# Shaping a minibinder against a Methanobrevibacter PRC-barrel protein

The target is a PRC-barrel domain-containing protein from Methanobrevibacter.

Target sequence: MENTVAKPNTHRREEKLWSEIKSYQVATNNARILGVLDELIINEKTGKIVDIAVKVEAGRNIHVKGAKRRGDLLLIPFTKIEKVGEFIIVTE

Starting minibinder: GKSSIFDILISLAPDNSSLFILKTDKNIVEFEIDGKKYRIKAERRKPDEPNLIRLKPGAELEEID

This is the structural model for those sequences.
Amino acid sequence: MENTVAKPNTHRREEKLWSEIKSYQVATNNARILGVLDELIINEKTGKIVDIAVKVEAGRNIHVKGAKRRGDLLLIPFTKIEKVGEFIIVTE
Amino acid sequence: GKSSIFDILISLAPDNSSLFILKTDKNIVEFEIDGKKYRIKAERRKPDEPNLIRLKPGAELEEID
Repeated sequence: MENTVAKPNTHRREEKLWSEIKSYQVATNNARILGVLDELIINEKTGKIVDIAVKVEAGRNIHVKGAKRRGDLLLIPFTKIEKVGEFIIVTE
Repeated sequence: GKSSIFDILISLAPDNSSLFILKTDKNIVEFEIDGKKYRIKAERRKPDEPNLIRLKPGAELEEID
């Protein structure tokens, strides 16, 4: 079942779909905003998504156990995702 | 509407489901989800992390049959 059941605003089948689906904001289960989803990291041997890479602003305190900082990206294990909606919610 | 690769892949999060990898090449990954086959351009991580590929939100997704 596709998650576009709610039909965002209408109906377009042209290139507009790419721009409407683009970025997820990421926050923790304690309502801390982390940043914007930038990449998914996949292990090609297992087919598992290993991490999400979140582009974070400098100076933010990151309270996500198991996360690793890599430049301006915060790598968070995919298994830490708790909920997905307008926001991706990760467990601290 | 047509979903982006991120929408499809993020939908795997609740169950931590796996892609069924059909083929990988230098810049292309083909995989299957729910009987549908897809091809996408992907960037590999640096050589010190083999087997890892990176997908960006704007990556073009092509359904293949």

All structures here are predicted, and every binding outcome is computed from them rather than measured.

## The helix and the flanking loops

Round 1 swaps L to M at position 9 and A to L at position 13, both in the binder's helix. Computed binding goes up, and this becomes the working design. Position 9 keeps target L40 and trades I49 for F78 and I88, while position 13 adds target V84 to F78 and I81. The longer side chains plausibly fill this hydrophobic patch better, though the binder also moves and neither swap can be credited alone.

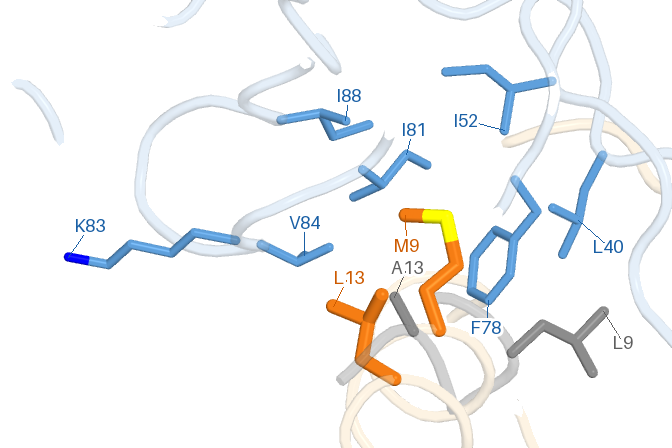
L to M at 9 and A to L at 13 near target L40, F78, I81, V84 and I88, with old side chains gray, new ones orange and target residues blue. The close-ups each come from a single predicted structure, whose polar contacts are dashed; the text counts only contacts that most of the models share.

Round 2 tries F to H at helix position 6 and S to V at loop position 18. Predicted binding is reduced. Binder F6 lies against target Y24, V84 and I88, whereas the more polar histidine finds no lasting partner. Valine lacks the hydroxyl with which serine can bond to the target's T46 backbone, and the binder shifts.

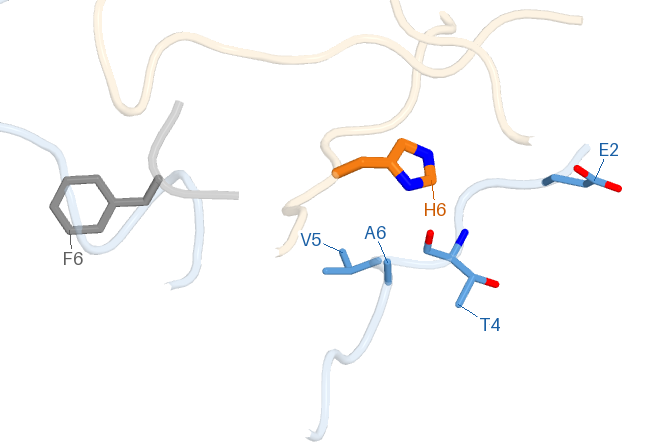
F to H at 6, with the old binder overlaid on the new pose, near target E2, T4, V5 and A6.

In round 3, two loop swaps, S to P at position 18 and N to D at position 51, are predicted to boost binding, and both are kept. Proline gives up the bond to target T46 but rests against G47 and K48. Aspartate retains the backbone hydrogen bond with target E44 and adds a salt bridge to K45, which may outweigh its closeness to the negative E44.

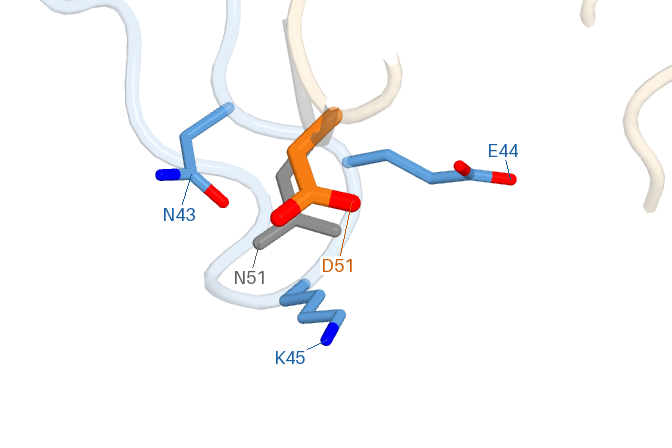
N to D at 51 beside target N43, E44 and K45.

Round 4 pairs L to M at position 13 with T to A at position 24, in the binder's first strand. Computed binding goes down sharply. Methionine keeps leucine's contacts with target F78, I81 and K83 and adds V84, so the contacts show no obvious fault there. Alanine cannot make threonine's hydrogen bond to target E44, which may account for part of the drop.

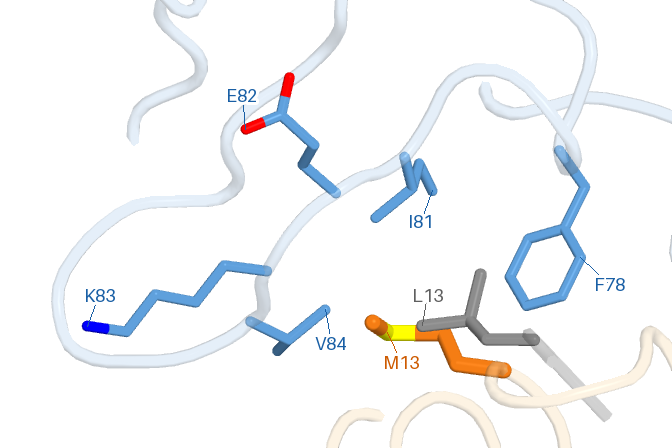
L to M at 13 among target F78, I81, K83 and V84.

## The pairing strand and the loop after it

Round 5 brings I to Y at position 53 and P to I at position 57, a combination computed to be strongly unfavorable. I53, in the binder's fourth strand, pairs backbone to backbone with target I42. With tyrosine that bond is gone and the residue only grazes target L40. In the following loop, position 57 leaves target Y24, L37 and D38 for L40 as the binder moves. Disturbed strand pairing is a likely cost.

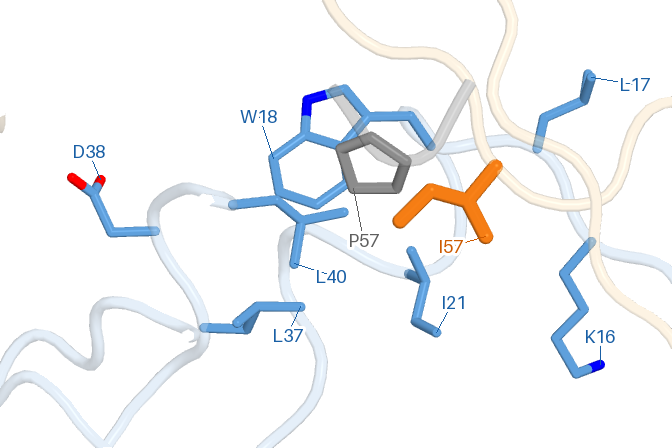
P to I at 57 near target W18, I21, L37, D38 and L40.

Round 6 swaps L to I at strand position 55 and E to K at loop position 60. Predicted binding is greatly reduced. Position 55 still bonds to the backbone of target L40 and touches I42, and neither residue at 60 holds a target contact, so these sites explain little. The binder does shift, and its R45 loses a salt bridge to target E44 while its R44 gains one.

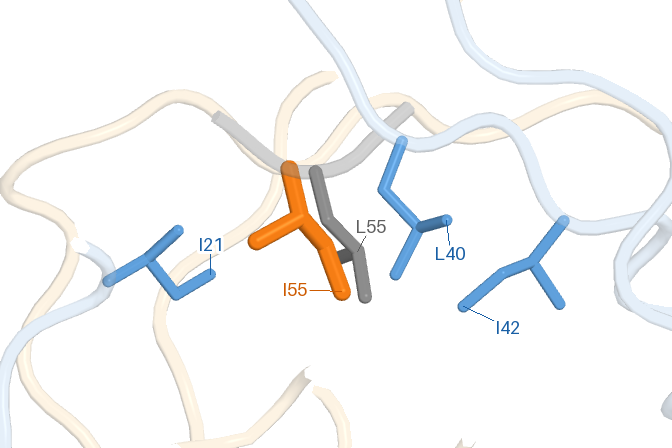
L to I at 55, with the old binder overlaid on the new pose, beside target I21, L40 and I42.

Round 7 combines L to M at position 13 with P to I at position 57, and is expected to hurt binding badly. Isoleucine spreads over target W18, I21 and L37 through L40, with a backbone bond to D38. Methionine, however, only brushes the patch around target F78 and I81 that leucine holds. The loop's new contacts may come at the price of unseating the helix.

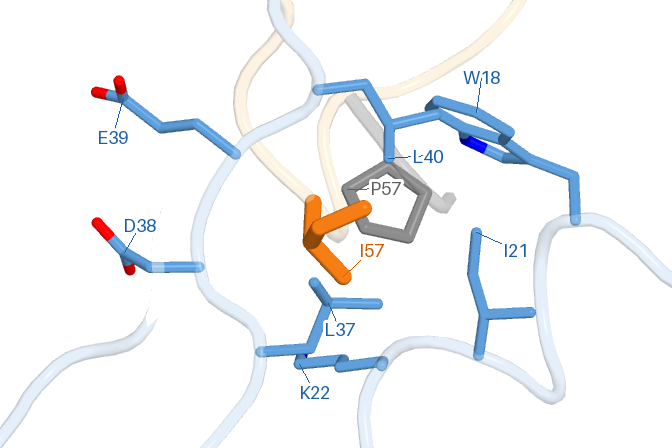
P to I at 57 with target W18, I21, K22 and L37 through L40.

## The end of the helix

In round 8, L to M at position 13 comes with P to L at position 14. Computed binding falls steeply. Proline has no stable target contact, while the new leucine reaches target F78. Methionine slides from target I81 and K83 toward K48 and I49, and binder F6 lets go of target V84 and I88. Perhaps the proline helps by ending the helix in a suitable shape.

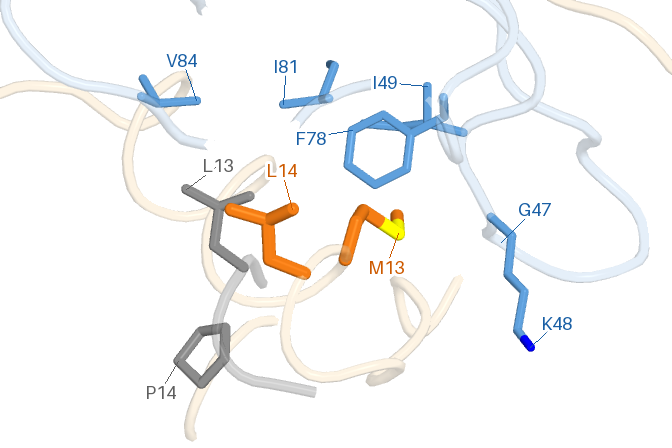
L to M at 13 and P to L at 14, with the old binder overlaid on the new pose, near target K48, I49, F78 and I81.

Round 9 tests L to Y at position 13 and T to H at position 24, which are predicted to diminish binding greatly. Tyrosine hydrogen-bonds to the backbone of target E82 and K83 but loses F78. Histidine preserves threonine's hydrogen bond to target E44. The lost packing on F78 is the more visible suspect, although the two swaps cannot be separated.

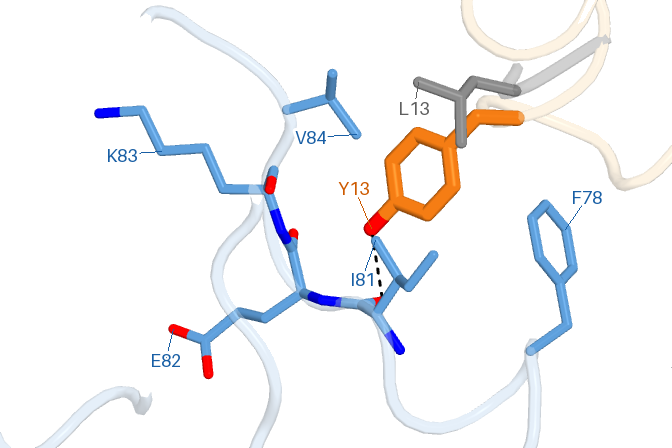
L to Y at 13, with the old binder overlaid on the new pose, among target F78 and I81 through V84.

## Charged residues around the strand

Round 10 changes P to V at position 50 and D to F at position 51, in the loop before the pairing strand. Predicted binding is much reduced. Position 50 only skims target E44 either way. Phenylalanine keeps the backbone bond to E44 but cannot form the salt bridge with target K45, and the binder shifts. This charged rim seems to suit aspartate better than an aromatic ring.

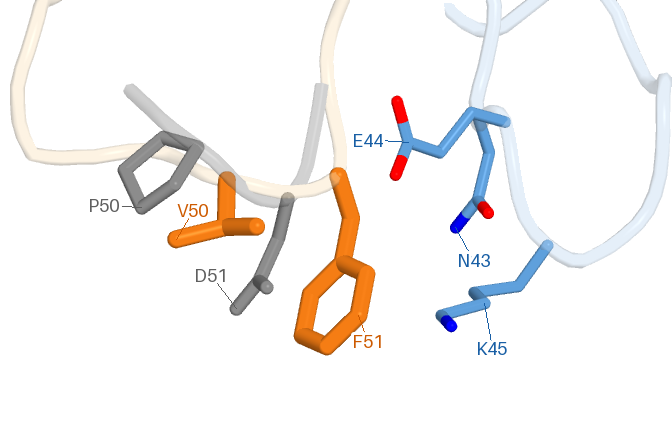
P to V at 50 and D to F at 51 beside target N43, E44 and K45.

With E to K at position 43 and K to N at position 56, both in loops, round 11 sends computed binding far down. Position 43 loses only a glancing contact with target E39. At 56, salt bridges to target D38 and E39 give way to a hydrogen bond to the D38 backbone, probably a poor exchange on an acidic surface. Binder F6 also loses its packing as the complex rearranges.

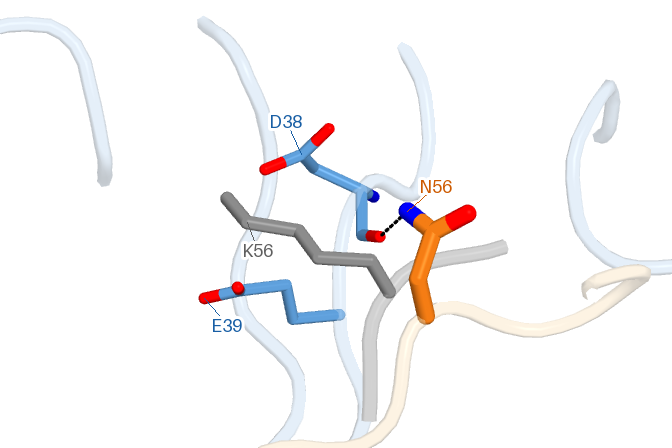
K to N at 56, with the old binder overlaid on the new pose, beside target D38 and E39.

Round 12 swaps R to K at both positions 45 and 54, and is computed to be highly unfavorable. In the loop, binder K45 loses arginine's salt bridge to target E44, although binder R44 picks one up. On the strand, K54 still pairs with target E39 and adds I41. Arginine's longer reach may matter, but these modest changes hardly explain so large a drop.

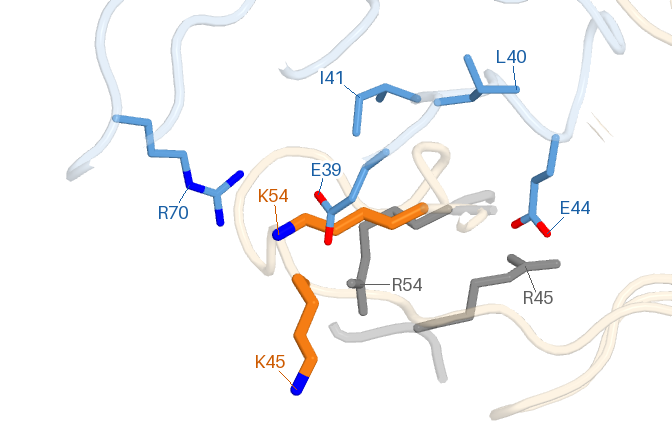
R to K at 45 and 54 near target E39, I41, E44 and R70.

## Hydrophobic packing across helix and strand

Round 13 makes F to I at position 6 and E to K at position 60. Predicted binding is improved, and both swaps join the working design. Isoleucine stays on target Y24 and V84 while giving up I88, and position 60 remains off the interface, so contacts do not explain the gain. K60 also appears in round 6, which suggests that the swap at 55 is the likelier problem there.

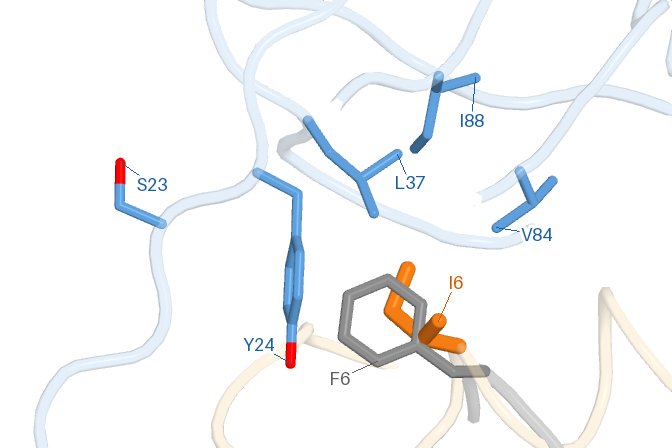
F to I at 6 near target Y24, L37, V84 and I88.

Round 14 applies L to M at position 13 and L to I at position 55. Computed binding goes down by a wide margin. Position 13 abandons target F78 and I81 for I21, and binder I6 comes off target Y24. Position 55 keeps its backbone bond to target L40, but its packing moves from L40 to W18. The strand apparently stays attached while the helix is displaced.

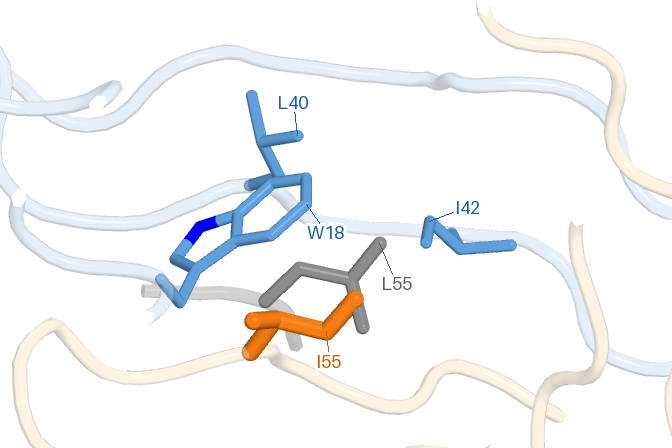
L to I at 55 with target W18, L40 and I42.

In round 15, R to T at position 45 and L to I at position 55 are expected to hurt binding. The short, neutral threonine loses the salt bridge to target E44, with binder R44 again forming one. Isoleucine keeps the backbone bond but no longer packs against target L40. Branching close to the backbone may make it a poorer fit than leucine.

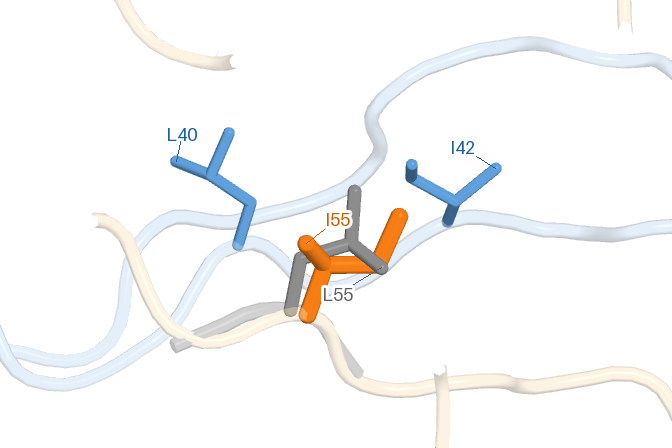
L to I at 55 beside target L40 and I42.

Round 16 repeats L to M at position 13 and P to I at position 57 on the current working design. Predicted binding is again greatly reduced. Isoleucine loses proline's contact with target Y24 while gaining W18, I21 and K22, and methionine leaves target F78 and I81 for E14. As in round 7, a busier loop seems unable to compensate for a displaced helix.

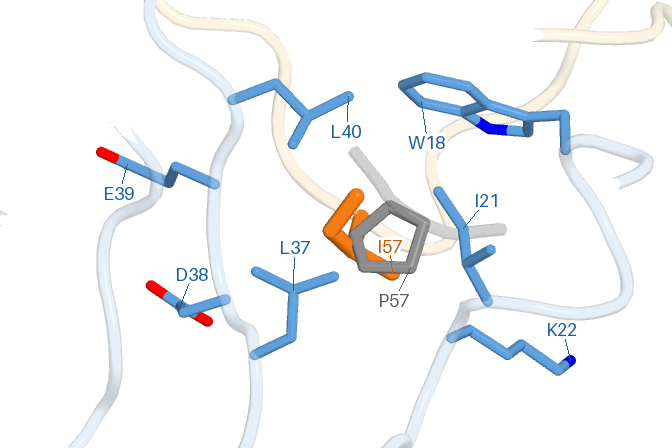
P to I at 57 among target W18, I21, K22 and L37 through L40.

Round 17 puts I to Y at position 53 and L to I at position 55, and computed binding drops heavily. In the working design, these residues make backbone bonds to target I42 and L40 and pack around I42. The variant cannot be placed reliably on the target, so disruption of that pairing is only an inference.

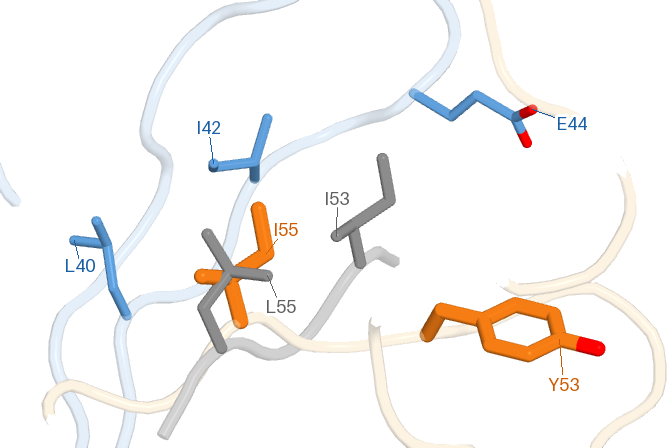
I to Y at 53 and L to I at 55, with the variant overlaid on the earlier pose, near target L40, I42 and E44.

Round 18 swaps I to V at position 5 and P to L at position 14, which is predicted to diminish binding severely. The shorter valine loses the helix's contact from position 5 to target L40. Leucine reaches target V84 where proline has no partner, but the binder moves, pulling its M9 off target F78 and its L13 off target I81. Either swap could be loosening the helix.

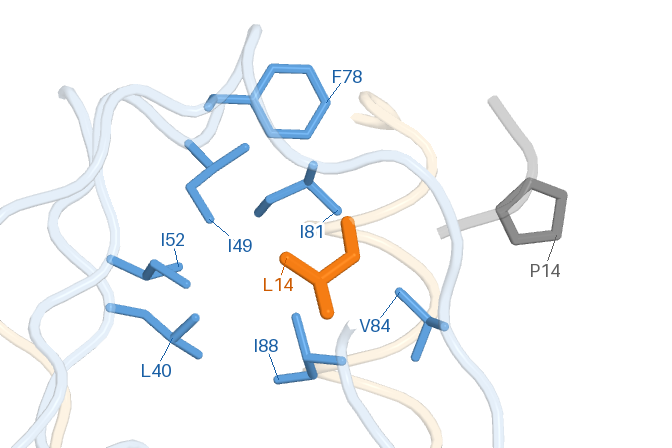
P to L at 14, with the old binder overlaid on the new pose, near target F78, I81, V84 and I88.

## The whole interface

The best design is the one from round 13, with predicted binding much improved over the start. It carries I6, M9, L13, P18, D51 and K60.

Final sequence: GKSSIIDIMISLLPDNSPLFILKTDKNIVEFEIDGKKYRIKAERRKPDEPDLIRLKPGAKLEEID

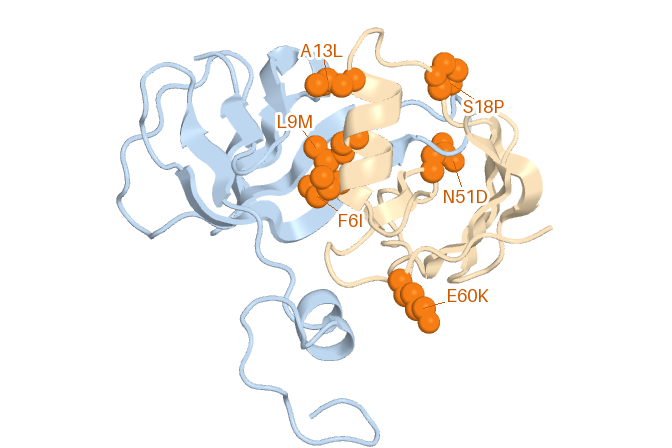
The final complex, with the target pale blue, the binder pale orange and side chains that differ from the start as orange spheres.

The predictions favor a binder that pairs a strand with the target's L40 to E44 stretch, through the backbones of binder positions 51, 53 and 55, with isoleucine at 53 and leucine at 55. Alongside it they favor a nonpolar helix face: binder I5 on target L40, I6 on Y24 and V84, M9 on L40, F78 and I88, and L13 on F78 and I81.

Around that core, the favored side chains complement the target's charges. Binder D51 meets target K45, R45 and the polar T24 meet target E44, R54 meets target E39, and K56 meets target D38 and E39. Prolines at binder positions 14, 18 and 57 may help hold the loops in shape.

The predictions disfavor designs with methionine or tyrosine at 13, histidine at 6, tyrosine at 53, isoleucine at 55 or 57, or leucine at 14, as well as those replacing the salt-bridging residues. Because swaps always come in pairs, these preferences are inferences, firmest where they recur with different partners. Across the run, extra local contacts do not raise computed binding when the helix or strand loses its seat.